A nanobody against the FDX-ACB domain of phenylalanine--tRNA ligase

Let us begin with a phenylalanine, an aromatic ring on a beta strand around which several binder side chains gather. It belongs to our target, the FDX-ACB domain of the phenylalanine--tRNA ligase beta subunit from the Wolbachia of Brugia malayi. Every structure and binding effect here is computed, and none is measured.

The target sequence is: YKHQSVKRDFAFIVNRDVEVGKIINMVKKSSELITEVFVFDVYHGNNMEPNKMSIALSVTFCSPTHTLIEEEIQKESSAIVNLVHKNTGGILR

The starting nanobody is: EVQLVESGGGVVQPGGSLRLSCAASGFTISSYVLYWYRQAAGIERELIAAIGLFGSTMKVDSVKGRFTISRDNSENTMYLQMNSLRAEDTGLYYCARGRPRHSRSSGRTREPDSWGQGTLVTVSS

Predicted structure:
Amino acid sequence: YKHQSVKRDFAFIVNRDVEVGKIINMVKKSSELITEVFVFDVYHGNNMEPNKMSIALSVTFCSPTHTLIEEEIQKESSAIVNLVHKNTGGILR
Amino acid sequence: EVQLVESGGGVVQPGGSLRLSCAASGFTISSYVLYWYRQAAGIERELIAAIGLFGSTMKVDSVKGRFTISRDNSENTMYLQMNSLRAEDTGLYYCARGRPRHSRSSGRTREPDSWGQGTLVTVSS
Repeated sequence: YKHQSVKRDFAFIVNRDVEVGKIINMVKKSSELITEVFVFDVYHGNNMEPNKMSIALSVTFCSPTHTLIEEEIQKESSAIVNLVHKNTGGILR
Repeated sequence: EVQLVESGGGVVQPGGSLRLSCAASGFTISSYVLYWYRQAAGIERELIAAIGLFGSTMKVDSVKGRFTISRDNSENTMYLQMNSLRAEDTGLYYCARGRPRHSRSSGRTREPDSWGQGTLVTVSS
């Protein structure tokens, strides 16, 4: 099974009160091409607005039928950005 | 003092299973990304799996379906369940702690800041 997976990283600025576990589940379930969502960093530094945090996540894409091309990955990536924004107000960093 | 201590390595036949443990002290594992790396003789350590913030996980393609990474926060311990072992899985297995940084890297993996000593896994018939 057999086709290479592709990973893409995203960093979003969200409100500190956002439930990150819900973002993980929402993104993972948004597309049949998404197999993993992995949060590798959360940052709340002095150089950010006090009620904001940055979350960094890596999304793994894999198709069971073919090797994904860049156009397909860009479409999925844009959908993720829109989904996070719609549900949390999060902005891609 | 940050410490990571691996255990559970051993000799196993192809198709067999092992469970590795990584006992952590000096920090709370749920606040960090934790990694499993392996190193075969004569080559660089390779990342094979990670457990991230909020319990998210990732694995490289070569171990998908065979290895499961998990953690027990009450025991401050990470685990690697290895099933369907192959000769190519032979090597030293290290656990490692990632750095909590947002903009350190735009890559898929995080550079570890602390390492265990390793536990040896030998898969031979």

Numbering runs sequentially along each chain, not by an antibody scheme. Our ring is target F38, initially touched by binder V33 in CDR1 and A50, S56 and M58 in CDR2. Each variant edits the best binder so far, the incumbent, and its edits carry forward only if it takes over.

Changing S to N at position 56 and R to T at position 110 is expected to lower affinity sharply. Binder S56 hydrogen-bonds to the backbone of target V39, while R110 in CDR3 lies against target F40. The variant has no reliable pose, so we can only guess that asparagine fits that hydrogen bond poorly.

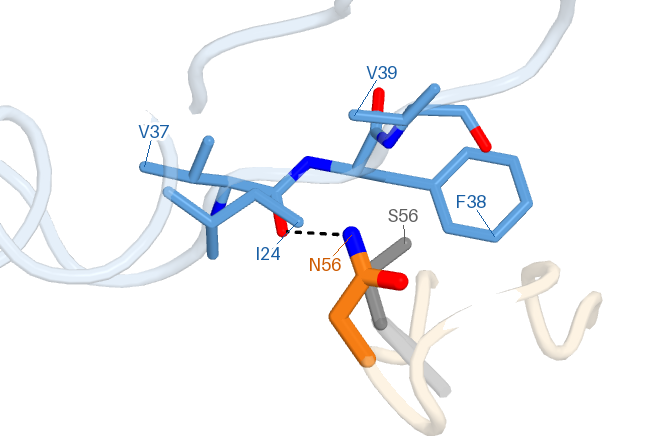
S to N at position 56, with the old side chain gray, the new one orange, and target I24, V37, F38 and V39 blue. Here and below, any dashes link polar atoms that lie close in one sampled model; the description keeps to bonds found in a majority of the models.

After I to V at position 29, S to N at 105 and R to P at 110, the modelled binder holds on more tightly and becomes the incumbent. Where serine had no steady partner, N105 in CDR3 meets target Y43 and hydrogen-bonds to target R93. Binder P110 keeps the contact with target F40, binder L53 joins it, and position 29 stays unengaged. The new contacts plausibly help, though no edit is isolated.

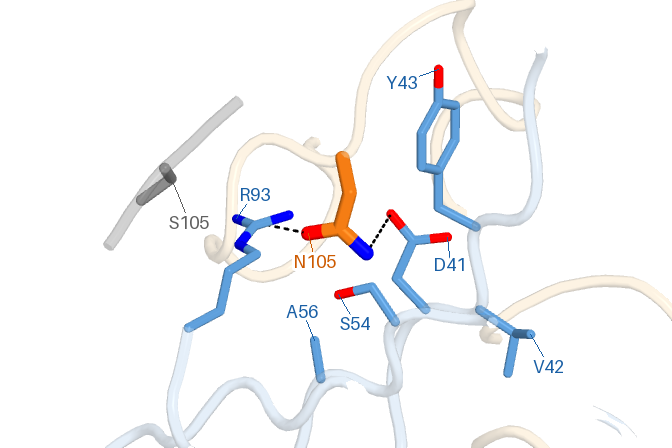
S to N at position 105, near target D41, Y43 and R93.

A to E at position 50, G to A at 52 and T to V at 109: a far worse binder, by prediction. No dependable pose emerges. Glutamate may bring an unwelcome charge to target F38, and alanine may crowd the spot where glycine grazes target F38 and V39.

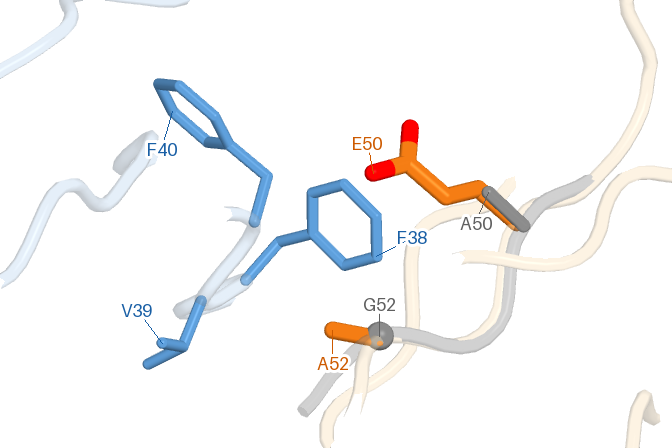
G to A at position 52 and A to E at 50, near target F38, V39 and F40.

The substitutions S to V at position 56, M to H at 58 and N to D at 105 greatly reduce predicted affinity. The new contacts are uncertain, but valine has no hydroxyl to offer the target V39 backbone, and histidine may not reproduce methionine's fit against target K7 and F38.

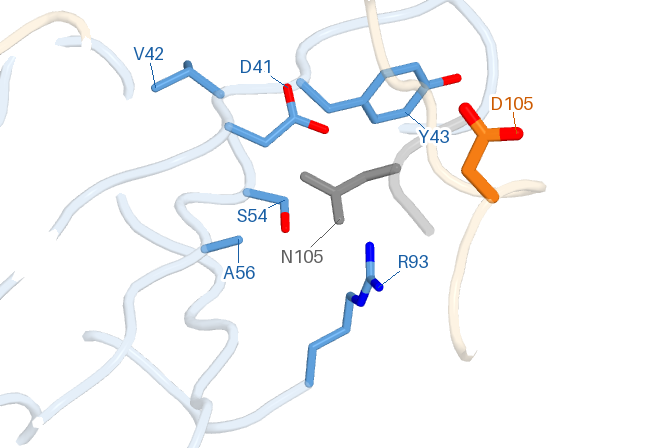
N to D at position 105, near target D41, Y43 and R93.

With M to V at position 58 and T to E at 109, the binder is expected to bind much less tightly. It cannot be placed with confidence. Valine may be too short to span target K7 and F38, while glutamate adds charge where threonine brushed target F40.

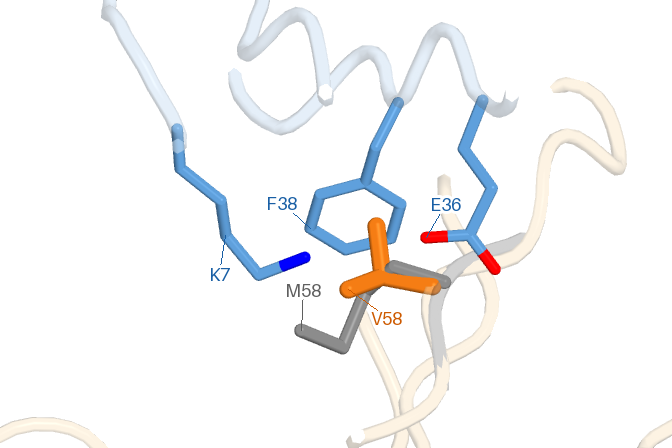
M to V at position 58, near target K7, E36 and F38.

Changing G to L at position 52 and S to M at 56 is expected to lower affinity steeply. Lacking a trustworthy pose, we can suspect crowding, since both edits add bulk beside target F38 and V39. The serine hydroxyl also disappears.

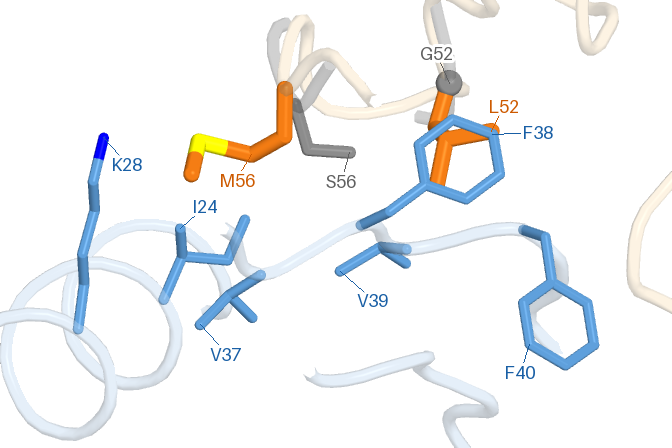
S to M at position 56 and G to L at 52, near target I24, F38 and V39.

After G to K at position 52, R to M at 108 and P to W at 110, the modelled binder holds on far more loosely. Its placement is unresolved. Lysine may not fit where glycine approaches the target strand, and tryptophan may overfill proline's place on target F40.

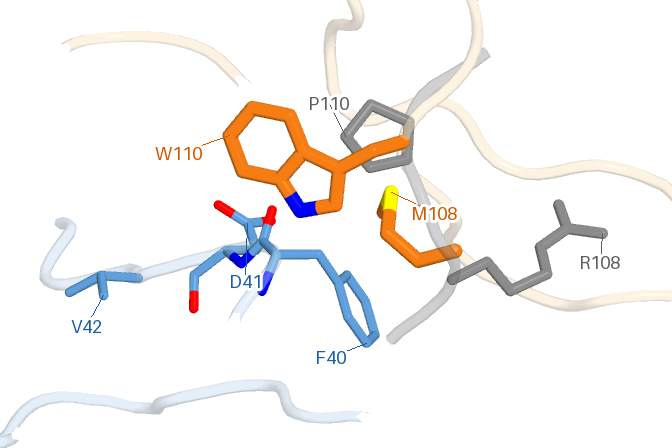
R to M at position 108 and P to W at 110, near target F40, D41 and V42.

F to S at position 54, N to L at 105 and R to F at 108: a much worse predicted binder, with no settled pose. Binder F54 in CDR2 covers target V20, V39 and V42, a greasy patch that small, polar serine probably serves badly. Leucine also gives up asparagine's side-chain hydrogen bond to target R93.

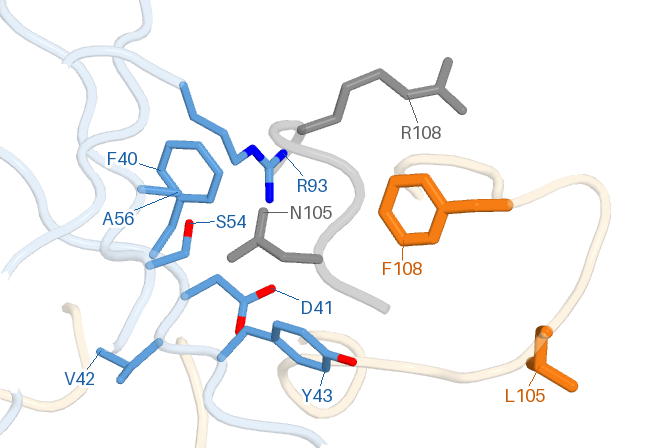
N to L at position 105 and R to F at 108, near target F40, Y43 and R93.

The substitutions H to M at position 102 and N to F at 105 enhance predicted affinity, giving a new incumbent. Position 102 only skims target Y43, before and after. Binder F105 trades hydrogen bonds for broad packing against target A11, D41, Y43, S54, I55, A56 and R93, while binder S106 and G107 gain hydrogen bonds to D41. A better-seated CDR3 is the likely reason.

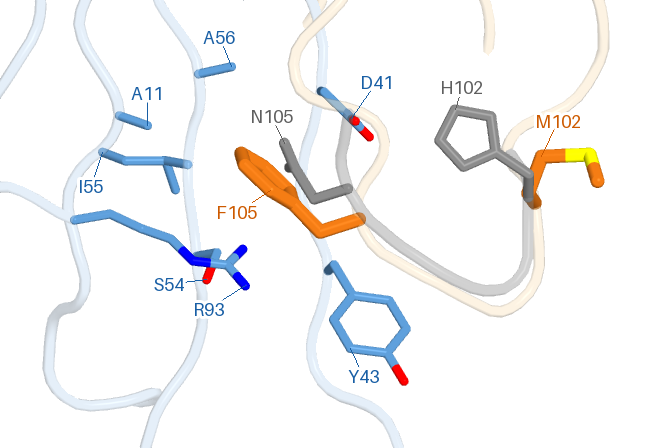
N to F at position 105 and H to M at 102, near target A11, D41, Y43 and R93.

With S to T at position 56, F to N at 105 and R to H at 108, the binder is expected to bind more tightly, and it takes over. Threonine keeps the hydrogen bond to target V39 and the contact with F38 and, one methyl larger, also reaches target I24 and V37. Where arginine grazed target F40, H108 rests on both target rings, F38 and F40, and its backbone bonds to target D9.

The pose shifts, too. Binder M102 settles on target D9, F10 and A11, while binder N105 has no steady partner and its neighbors S103 and S106 lose hydrogen bonds. Apparently the gains outweigh even the loss of phenylalanine's broad packing.

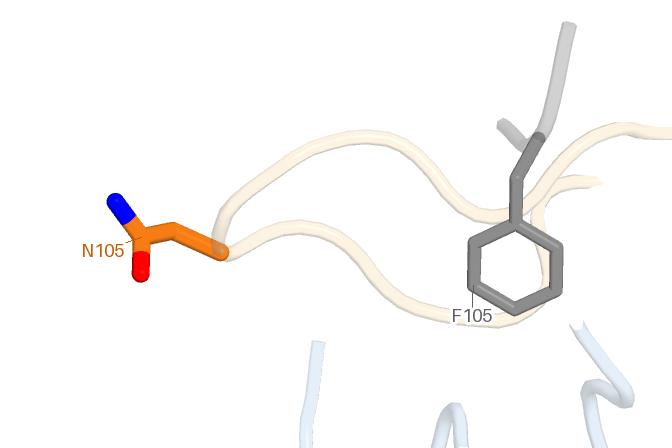
F to N at position 105, with no target residue close enough to draw.

Changing T to V at position 57 and G to E at 107 is expected to lower affinity. Position 57 touches the target only lightly either way, and E107 finds no partner where glycine skimmed target D9. As the pose moves, binder R101 gains a salt bridge to target D41 and binder P110 meets target F40, but M102 leaves target D9, F10 and A11, which may cost more.

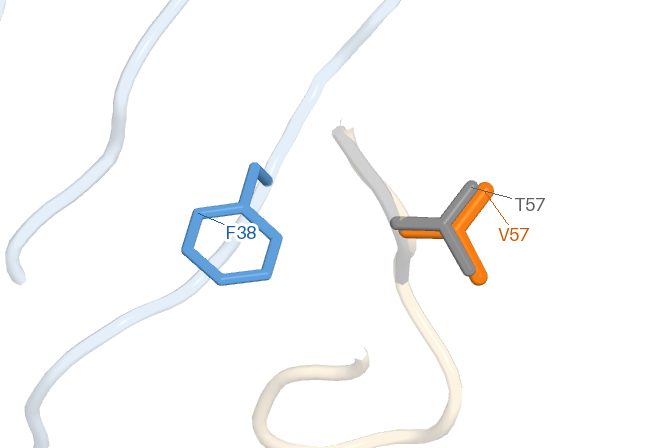
T to V at position 57, near target F38.

After V to K at position 33, F to L at 54 and G to K at 107, the modelled binder holds on much more loosely. No convincing pose remains. Binder V33 sits against target F38 and F40, probably a poor home for a charge, and leucine may cover less of the patch beneath binder F54.

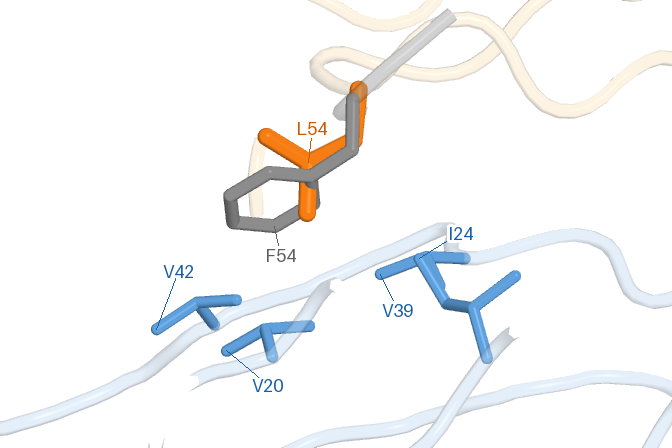
F to L at position 54, near target V20, I24, V39 and V42.

G to M at position 52 and T to Y at 56: a far worse binder, as computed. The geometry is uncertain, but both edits probably crowd target F38 and V39. Tyrosine keeps a hydroxyl, though presumably too far out to replace threonine's.

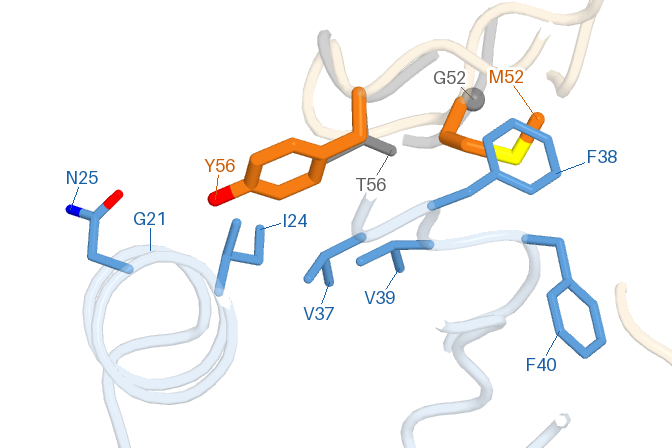
T to Y at position 56 and G to M at 52, near target I24, V37, F38 and V39.

The substitutions M to V at position 58, M to H at 102 and H to L at 108 strongly reduce predicted affinity and leave no reliable pose. Together they alter side chains that touch target K7, D9 through A11, F38 and F40. Earlier incumbents carried H102, so histidine there need not prevent docking.

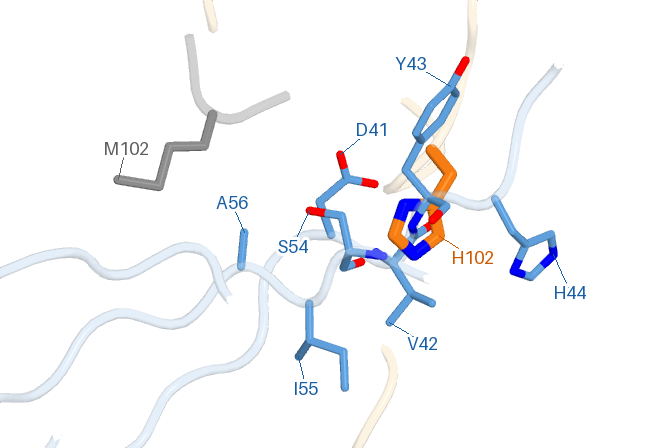
M to H at position 102, near target D41, V42 and Y43.

With V to L at position 33, L to V at 53 and F to I at 54, the binder is expected to bind far less tightly. Binder L53 lies along target V39 through V42, and the other two also cover nonpolar target surface. All three stay hydrophobic, yet no firm pose results, suggesting that shape matters as well.

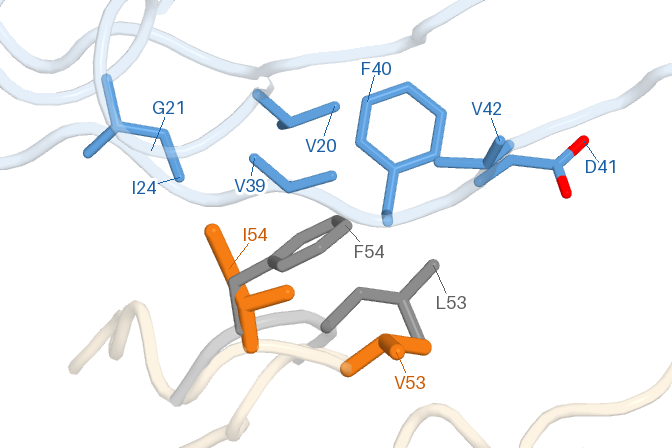
F to I at position 54 and L to V at 53, near target V20, I24 and V39 through V42.

Changing M to R at position 58 and M to W at 102 is expected to lower affinity greatly. Arginine keeps target K7 and F38, adding a salt bridge to target E36 and a hydrogen bond to target S58. Tryptophan, however, abandons methionine's patch for target D41 and R93. Binder F54 also loses target I24, and binder D61 its hydrogen bonds to target S5. The new polar contacts seem not to repay these losses.

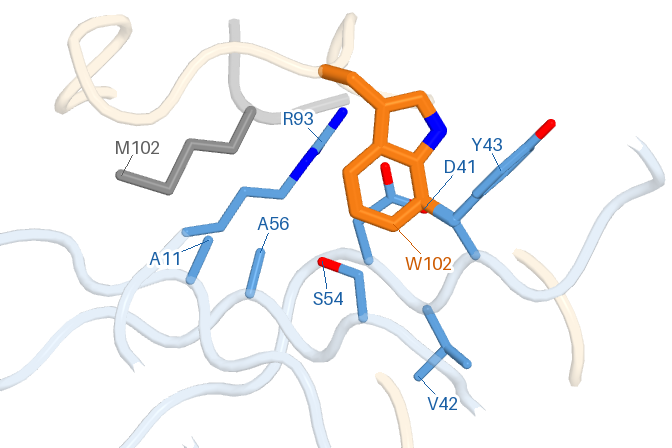
M to W at position 102, near target A11, D41 and R93.

After T to W at position 56, P to L at 100 and G to V at 107, the modelled binder holds on far more loosely, with no credible pose. Binder P100 and G107 made only glancing contact with target F40 and D9, so my suspicion falls on tryptophan, which is bulky and lacks threonine's hydroxyl.

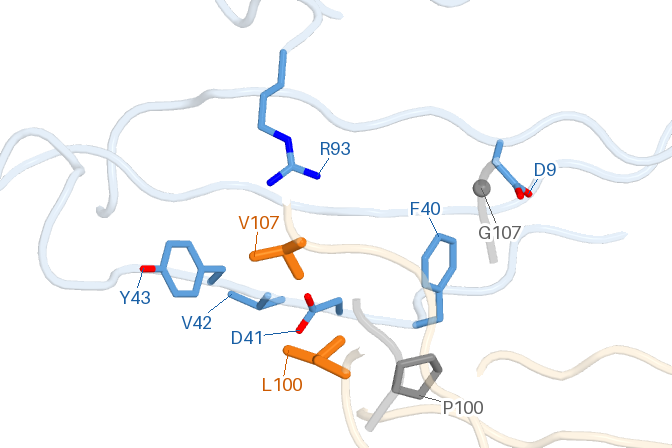
G to V at position 107 and P to L at 100, near target D9, F40 and D41.

The best design overall is therefore the tenth variant, predicted to bind far better than the start. It carries forward V29, T56, M102, N105, H108 and P110.

Its sequence is: EVQLVESGGGVVQPGGSLRLSCAASGFTVSSYVLYWYRQAAGIERELIAAIGLFGTTMKVDSVKGRFTISRDNSENTMYLQMNSLRAEDTGLYYCARGRPRMSRNSGHTPEPDSWGQGTLVTVSS

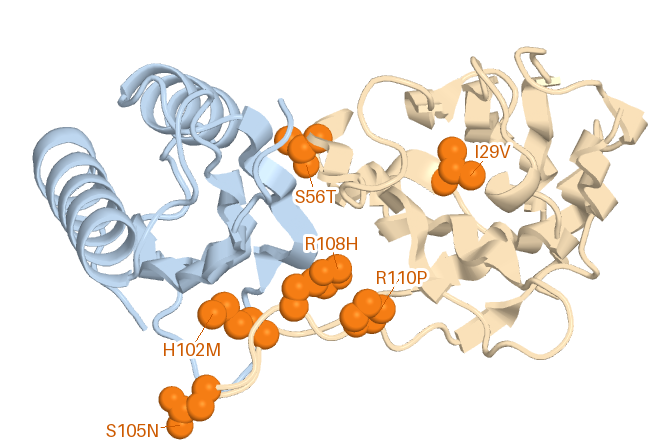
The whole final complex, with the target pale blue, the binder pale orange, and side chains that differ from the start as orange spheres.

So what does this target want? The predictions favor close-fitting cover for target F38 and F40, supplied by small binder V33 and A50, flexible M58 and the ring of H108. They favor leucine at binder position 53, paired backbone to backbone with target V39, and phenylalanine at 54 over target V20, I24, V39 and V42. Binder position 56 suits a small hydroxyl-bearing side chain, and methionine at 102 reaches target D9 through A11. At the edge, binder K59 and D61 hydrogen-bond to target E36 and S5.

The predictions disfavor replacing glycine at binder position 52, adding bulk at 56, placing charge at 33 or 50, and reshaping 53, 54 or 58. Because the edits always come in groups, take each of these preferences as an inference.